The target is a putative Se/S carrier protein-like domain-containing protein from Tepidibacter, possibly a single domain of it: MIRYYVLFASHNDGLCFEKVLKDNSLKYTIVPTPRILSKCCGISIMLKEEVLEKVKYLINNNKLKNEGLYRVNKETKEYERVC

The starting binder is a nanobody (VHH) of 121 residues: QWQLVESGGGLVQAGGSLRLSCTASGFTVSSYGMGWYRQTAGNEREWVAWIYKDGDTYYADSVKGRFTISRDNAKNTVYLQMNSLKPEDTAVYYCAAVPDEELPDEEDLYWGQGTPVTVSS

Predicted structure:
């Protein structure tokens, strides 16, 4: 099972990112930052595959501040930065 | 099985304080990430505070300096101390537990039933 996480340097960056997702009616969930990805900043945005390509487009088009979009395999815990 | 029960909500005037409690059964609160979210009618839940099992705490900017999350392992309870309350803090507050802090997943979160908080002006 694959999940995607967007990390942030600050809560404000996360709020700005969330607003863009809401404005585009994209599904997402606020969760604690995965400890395998980072030990700083308390929240991240979790995404599923169905919204990934649109989110990647919005990150680039709107210059959304973030600390990486990560693809994570839940079974193996292997991950890679994809944006 | 695993349950989270919130309590301590109610009606309070602006500037007042409340302490919310979240008591767990079926697991030990110190072994998992714990947090608080809140929700107003017609909106999605918004994150308020988080405490990792190692004790690291994080807060939404809107509550930082006013709210404090803590744990009492002897009572198997997580608290949210809310000071200097404002009308915009009015919401139903939910406790949440994360079984795997390494990879938090919405589908794996445990939620309480919620406790309503109303802050009058």
């Amino acid at each position: 099972m694959i999940r995607y996480y967007v990390l942030f340097a600050s809560h404000n960056d996360g709020l700005c990112f969330e607003k863009v997702l809401k404005d585009n009616s994209l599904k997402y969930t606020i969760v604690p930052t995965p400890r395998i990805l980072s030990k700083c900043c308390g929240i991240s945005i979790m995404l599923k595959e169905e919204v990934l390509e649109k989110v990647k487009y919005l990150i680039n088009n709107n210059k959304l501040k973030n600390e990486g979009l990560y693809r994570v395999n839940k079974e193996t815990k292997e991950y890679e930065r994809v944006c | 099985q695993w349950q989270l029960v919130e309590s301590g909500g109610g009606l309070v005037q602006a500037g007042g304080s409340l302490r919310l409690s979240c008591t767990a059964s079926g697991f030990t609160v110190s072994s998992y990430g714990m947090g608080w979210y809140r929700q107003t009618a017609g909106n999605e839940r918004e994150w308020v505070a988080w405490i990792y099992k190692d004790g690291d705490t994080y807060y939404a900017d809107s509550v930082k300096g006013r709210f404090t999350i803590s744990r009492d392992n002897a009572k198997n309870t997580v608290y949210l101390q809310m000071n200097s309350l404002k009308p915009e803090d009015t919401a139903v507050y939910y406790c949440a537990a994360v079984p795997d802090e390494e990879l938090p997943d919405e589908e794996d979160l445990y939620w309480g039933q919620g406790t309503p908080v109303t802050v009058s002006s």

The site centres on a target strand and the loop after it, from Thr29 to Ile36, with nonpolar side chains at Val31, Pro32 and Pro34. The binder's framework and CDR2 meet this stretch and nearby target residues such as His11 and Ile43. Its acidic CDR3 pairs with the backbone of the loop and forms salt bridges with target Arg3, Lys48, Lys74 and Lys77.

Numbering is sequential along each chain, not by an antibody scheme. Each design is made from the best one so far, the parent sequence, and compared with it. All structures and outcomes here are computed rather than measured, so real binding may differ.

We begin with the binder carrying Asp100 to Gly and Asp105 to Tyr in CDR3, which is predicted to underperform the parent sequence. In the parent, Asp100 pairs with target Lys77, while Asp105 pairs with target Arg3 and Lys74. The variant cannot be placed reliably on the target, so its contacts are unknown. Removing acids that face a basic surface is a plausible cause, but the two substitutions cannot be judged separately. Neither is kept.

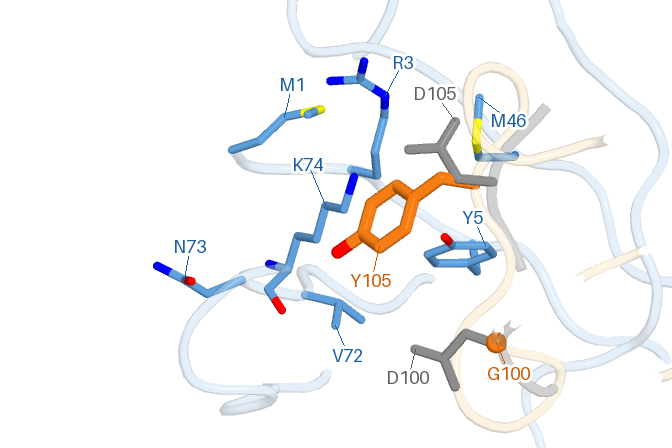
Asp100 to Gly and Asp105 to Tyr, with old side chains in gray, new ones in orange, and target residues including Arg3, Met46 and Lys74 in blue. The close-ups each come from a single predicted structure, whose polar contacts are dashed; a bond that most other predictions lack is treated as absent in the text.

Predicted affinity after Glu102 to Val, in CDR3, stands below that of the parent sequence. The glutamate's backbone hydrogen-bonds to the backbone of target Arg35 and Ile36, and the residue also rests against that isoleucine. Valine keeps only the bond to Arg35, and the salt bridge from binder Asp100 to target Lys77 is lost, although binder Glu106 gains one to target Lys48. A side chain that branches close to the backbone may disturb how this loop sits. Glu102 stays.

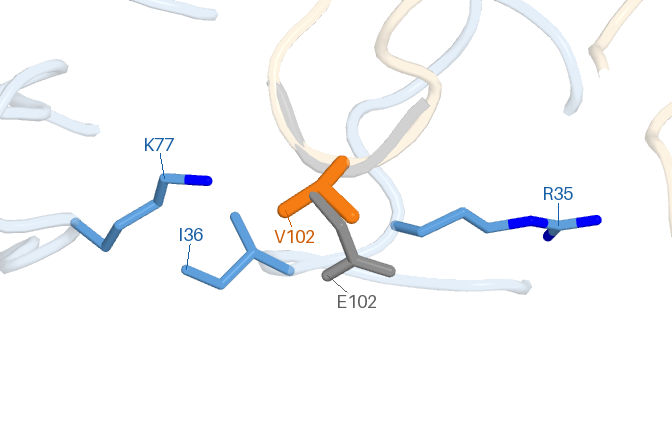
Glu102 to Val beside target Arg35, Ile36 and Lys77.

Next comes Leu109 to Phe in CDR3, which helps modelled binding. Leucine has no consistent contact with the target, whereas phenylalanine reaches target Val31, probably because the larger ring can span the gap to this nonpolar side chain. Contacts elsewhere rearrange: binder Trp47 now meets target Ile30, for example, while binder Asp56 loses its salt bridge to target Arg35. This design becomes the parent sequence.

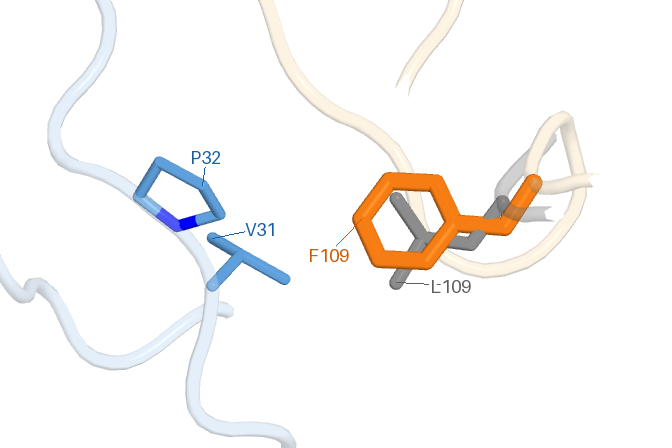
Leu109 to Phe with target Val31 and Pro32.

The Pro104 to Arg variant looks, in the prediction, like a far worse binder than the parent sequence. This CDR3 proline lies against target Val31, Pro32 and Pro34, and its backbone hydrogen-bonds to target Tyr5. Arginine preserves these contacts, but binder Glu102 loses its backbone bonds to target Arg35 and Ile36. Proline restricts backbone rotation, so it may hold CDR3 in a useful shape while offering a compact nonpolar surface. Pro104 stays.

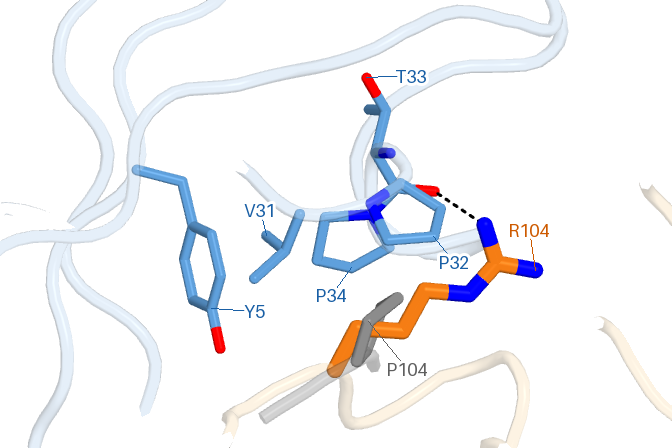
Pro104 to Arg with target Tyr5, Val31, Pro32 and Pro34.

The binder carrying Trp50 to Tyr in CDR2 is expected to outperform the parent sequence. Both rings rest on target Pro32, and no contact changes elsewhere, so the contacts do not explain the gain. A smaller side chain may simply fit the space more easily. Tyr50 is carried forward.

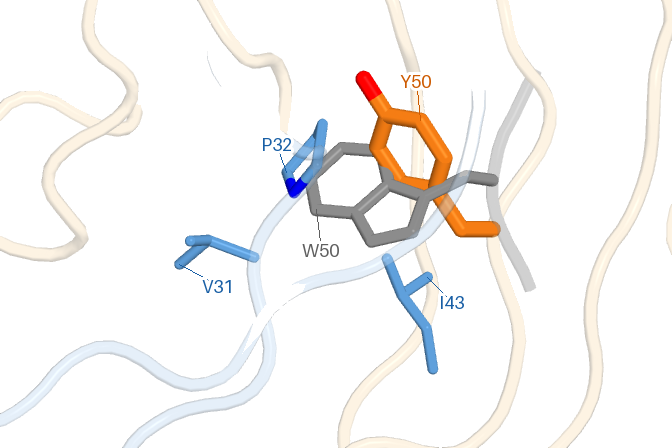
Trp50 to Tyr near target Val31, Pro32 and Ile43.

Computed affinity after Asp56 to Asn in CDR2 and Glu106 to Pro in CDR3 stands above that of the parent sequence. Asp56 only grazes target Cys41, and asparagine makes no lasting contact. Glu106 touches and hydrogen-bonds to target Thr29; proline gives up the bond but lies against target Thr29, Val31 and Met46. The wider nonpolar contact is an attractive explanation, though neither substitution is tested alone. Both enter the parent sequence.

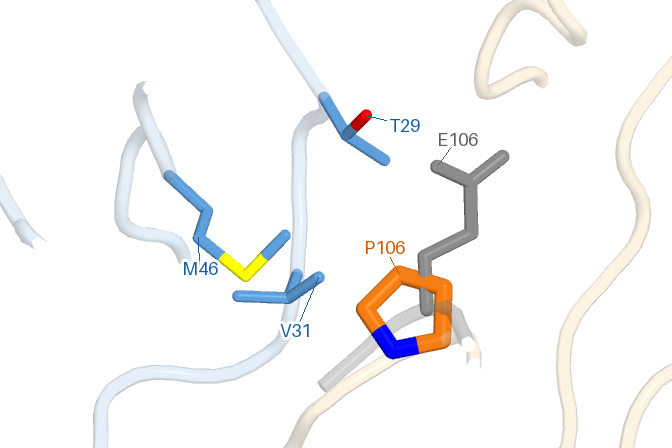
Glu106 to Pro with target Thr29, Val31 and Met46.

Now consider Val98 to Ala in CDR3, which neither helps nor hurts predicted binding. Valine just brushes target Pro32, and alanine has no consistent contact with the target. So marginal a contact apparently contributes little. The parent sequence keeps Val98.

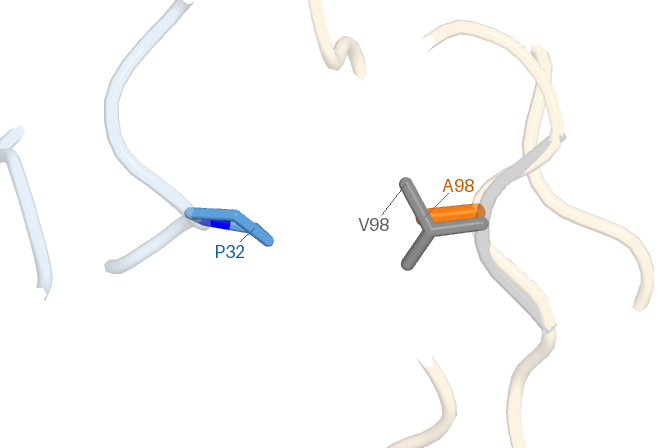
Val98 to Ala near target Pro32.

The Pro104 to Tyr variant is modelled as a far worse binder than the parent sequence. Tyrosine retains the proline's contacts and adds target Thr33, while binder Trp47 loses touch with target His11. These modest changes do not readily explain so large a drop. As with arginine, the cost may lie in losing proline's shape and rigidity, and the substitution is discarded.

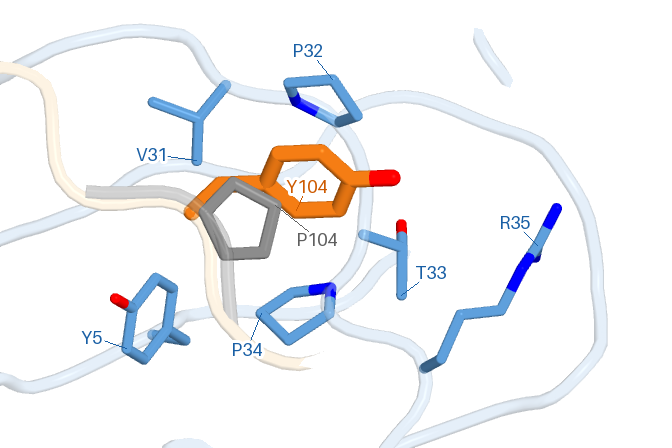
Pro104 to Tyr with target Tyr5 and the stretch from Val31 to Arg35.

The binder carrying Tyr52 to Trp in CDR2 is predicted to roughly match the parent sequence. Tyrosine touches target Pro32 and Gly42 and hydrogen-bonds to the glycine's backbone. Tryptophan keeps only the Pro32 contact, which suggests that either aromatic ring serves here and that the hydrogen bond is dispensable. Tyr52 remains.

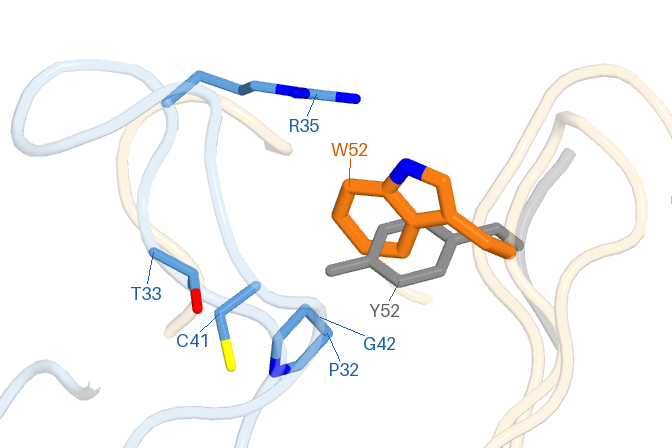
Tyr52 to Trp among target Pro32, Thr33, Arg35, Cys41 and Gly42.

Expected affinity after Val98 to Tyr falls below that of the parent sequence. Tyrosine makes fuller contact with target Pro32 than valine does, but binder Phe109 loses its contact with target Val31. The new ring may crowd the phenylalanine out, trading a valuable contact for a less useful one. Val98 is retained.

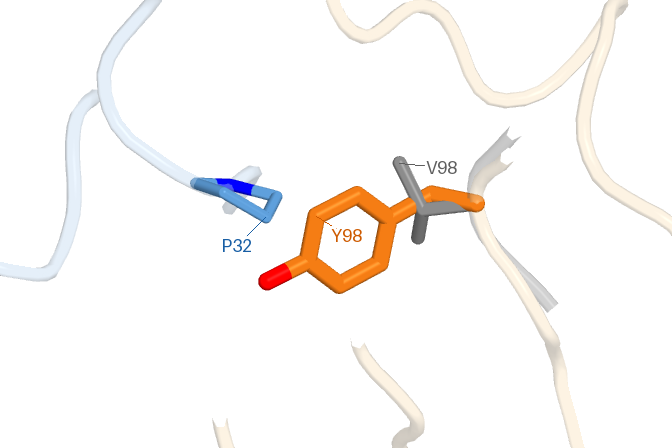
Val98 to Tyr near target Pro32.

We turn to Phe109 to Ala, which greatly hurts modelled binding. The contact with target Val31 disappears, and the other contacts are unchanged. Together with the earlier gain over leucine, this supports the inference that position 109 needs a nonpolar side chain large enough to reach the target strand. Phe109 stays.

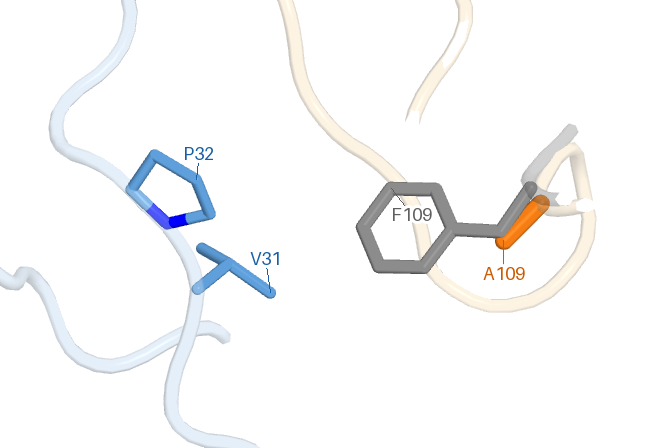
Phe109 to Ala with target Val31 and Pro32.

The Pro104 to Leu variant looks, by computation, like a far worse binder than the parent sequence. Leucine touches target Pro32, Thr33 and Pro34, but loses target Val31 and the backbone bond to target Tyr5. Distant contacts shift too: binder Glu46 loses a salt bridge to target Lys22, while binder Asp54 gains one to target Arg35. Charged, aromatic and aliphatic replacements all fare badly, which points to proline's particular geometry rather than hydrophobicity alone. The proline is kept.

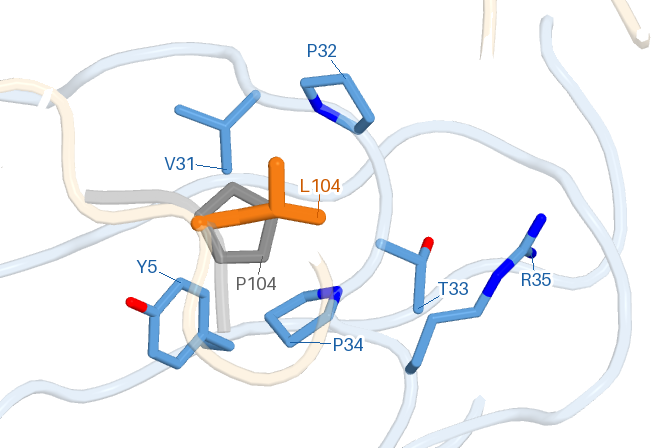
Pro104 to Leu with target Tyr5 and the stretch from Val31 to Arg35.

The binder carrying Tyr50 to Leu is predicted to outperform the parent sequence. Leucine rests on target Pro32 as tyrosine does, and the only other change is that binder Glu44 no longer touches target Lys27, so again the contacts offer no explanation. The trend from tryptophan through tyrosine to leucine suggests that a less bulky hydrophobic group fits better. Leu50 joins the parent sequence.

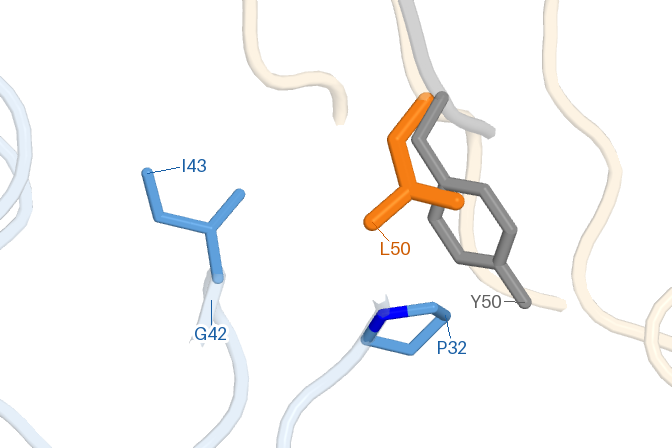
Tyr50 to Leu near target Pro32, Gly42 and Ile43.

Modelled affinity after Glu102 to Asp and Leu103 to Asn in CDR3 stands below that of the parent sequence. Aspartate preserves the backbone bonds to target Arg35 and Ile36 and adds a salt bridge to target Lys77. Leu103 nestles among target Tyr5, Pro34, Ile36, Val72, Lys74 and Lys77, whereas asparagine lies against only Tyr5, with hydrogen bonds to Tyr5 and Lys77. The new polar contacts probably fail to repay the lost nonpolar burial, although the effects of the two substitutions cannot be separated. Neither is kept.

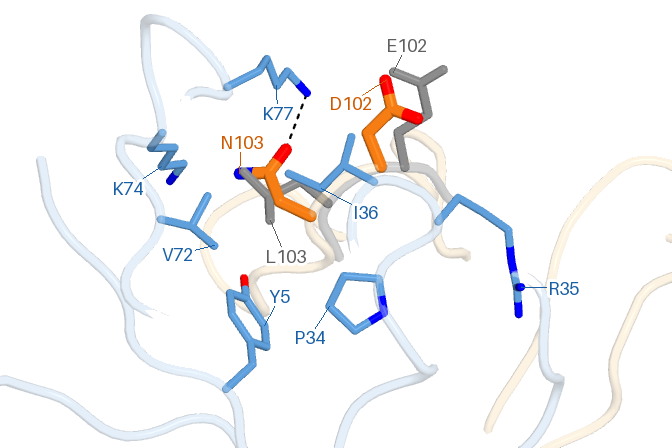
Glu102 to Asp and Leu103 to Asn among target residues including Tyr5, Ile36, Val72 and Lys77.

Take next Glu101 to Gln in CDR3, which neither helps nor hurts computed binding. Both residues hydrogen-bond backbone to backbone with target Arg35. Glutamine no longer leans on that arginine but adds a bond to the backbone of target Thr33. The negative charge thus seems unimportant here, as one might expect of a position that engages through its main chain. Glu101 remains.

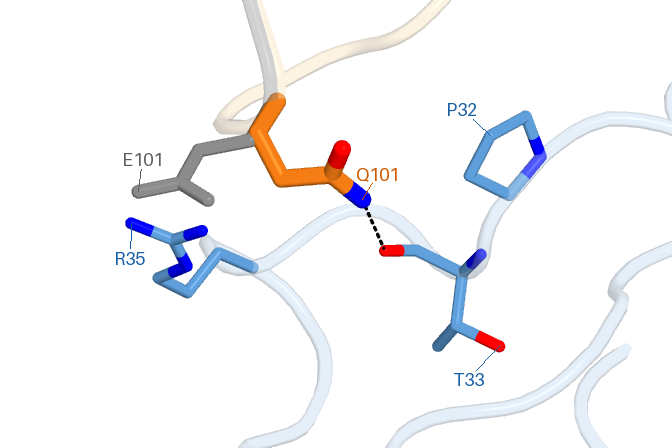
Glu101 to Gln with target Pro32, Thr33 and Arg35.

The Tyr58 to Gly variant, in CDR2, is predicted to be a worse binder than the parent sequence. Tyrosine lies across target His11, Cys41 and Gly42, while glycine only skims His11. Binder Tyr52 also loses a hydrogen bond to the backbone of target Thr33, so the Tyr58 ring may both cover the target and steady CDR2. Tyr58 stays.

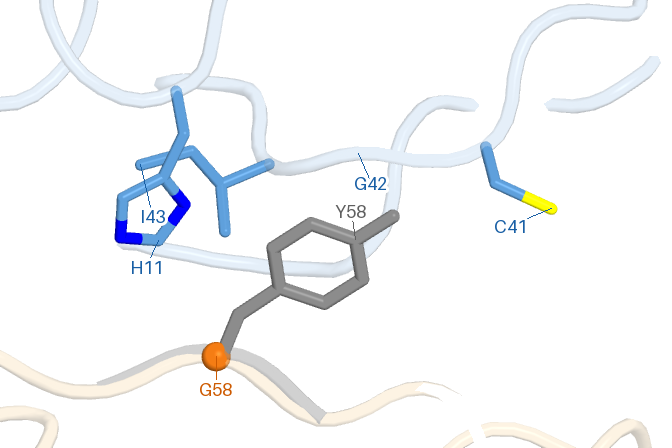
Tyr58 to Gly with target His11, Cys41, Gly42 and Ile43.

The best design overall carries Trp50 to Leu, Asp56 to Asn, Glu106 to Pro and Leu109 to Phe. It is predicted to bind far better than the starting nanobody, and its interface is modelled with confidence.

Its sequence is: QWQLVESGGGLVQAGGSLRLSCTASGFTVSSYGMGWYRQTAGNEREWVALIYKDGNTYYADSVKGRFTISRDNAKNTVYLQMNSLKPEDTAVYYCAAVPDEELPDPEDFYWGQGTPVTVSS

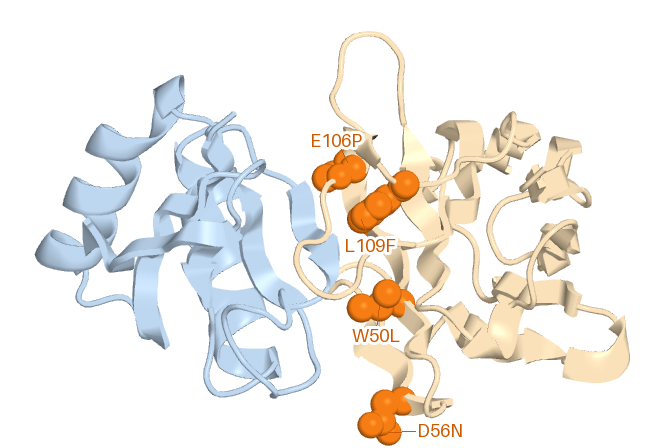
The whole final complex, with the target in pale blue, the binder in pale orange, and side chains that differ from the start as orange spheres.

For this target, the predictions favor a binder that covers the nonpolar surface around target Val31, Pro32 and Pro34 with side chains of well-matched size and shape. The strongest preferences are for proline at binder position 104 and a large hydrophobic group, phenylalanine, at 109. In CDR2 they favor leucine over the aromatic rings tried at 50 and tyrosine over glycine at 58. Binder Leu103 and Pro106 extend the nonpolar contact, though the evidence for each comes from paired substitutions.

Around this core, the predictions favor keeping the backbone of binder residues 101 and 102 paired with target Arg35 and Ile36, and probably keeping acids at binder positions 100 and 105 opposite target Lys77, Arg3 and Lys74. The binder tolerates tryptophan at 52, alanine at 98 and glutamine at 101, each tried alone. The changes to avoid are replacing Pro104, stripping the ring from Phe109 or Tyr58, placing a bulky ring at 98 or valine at 102, and probably making position 103 polar.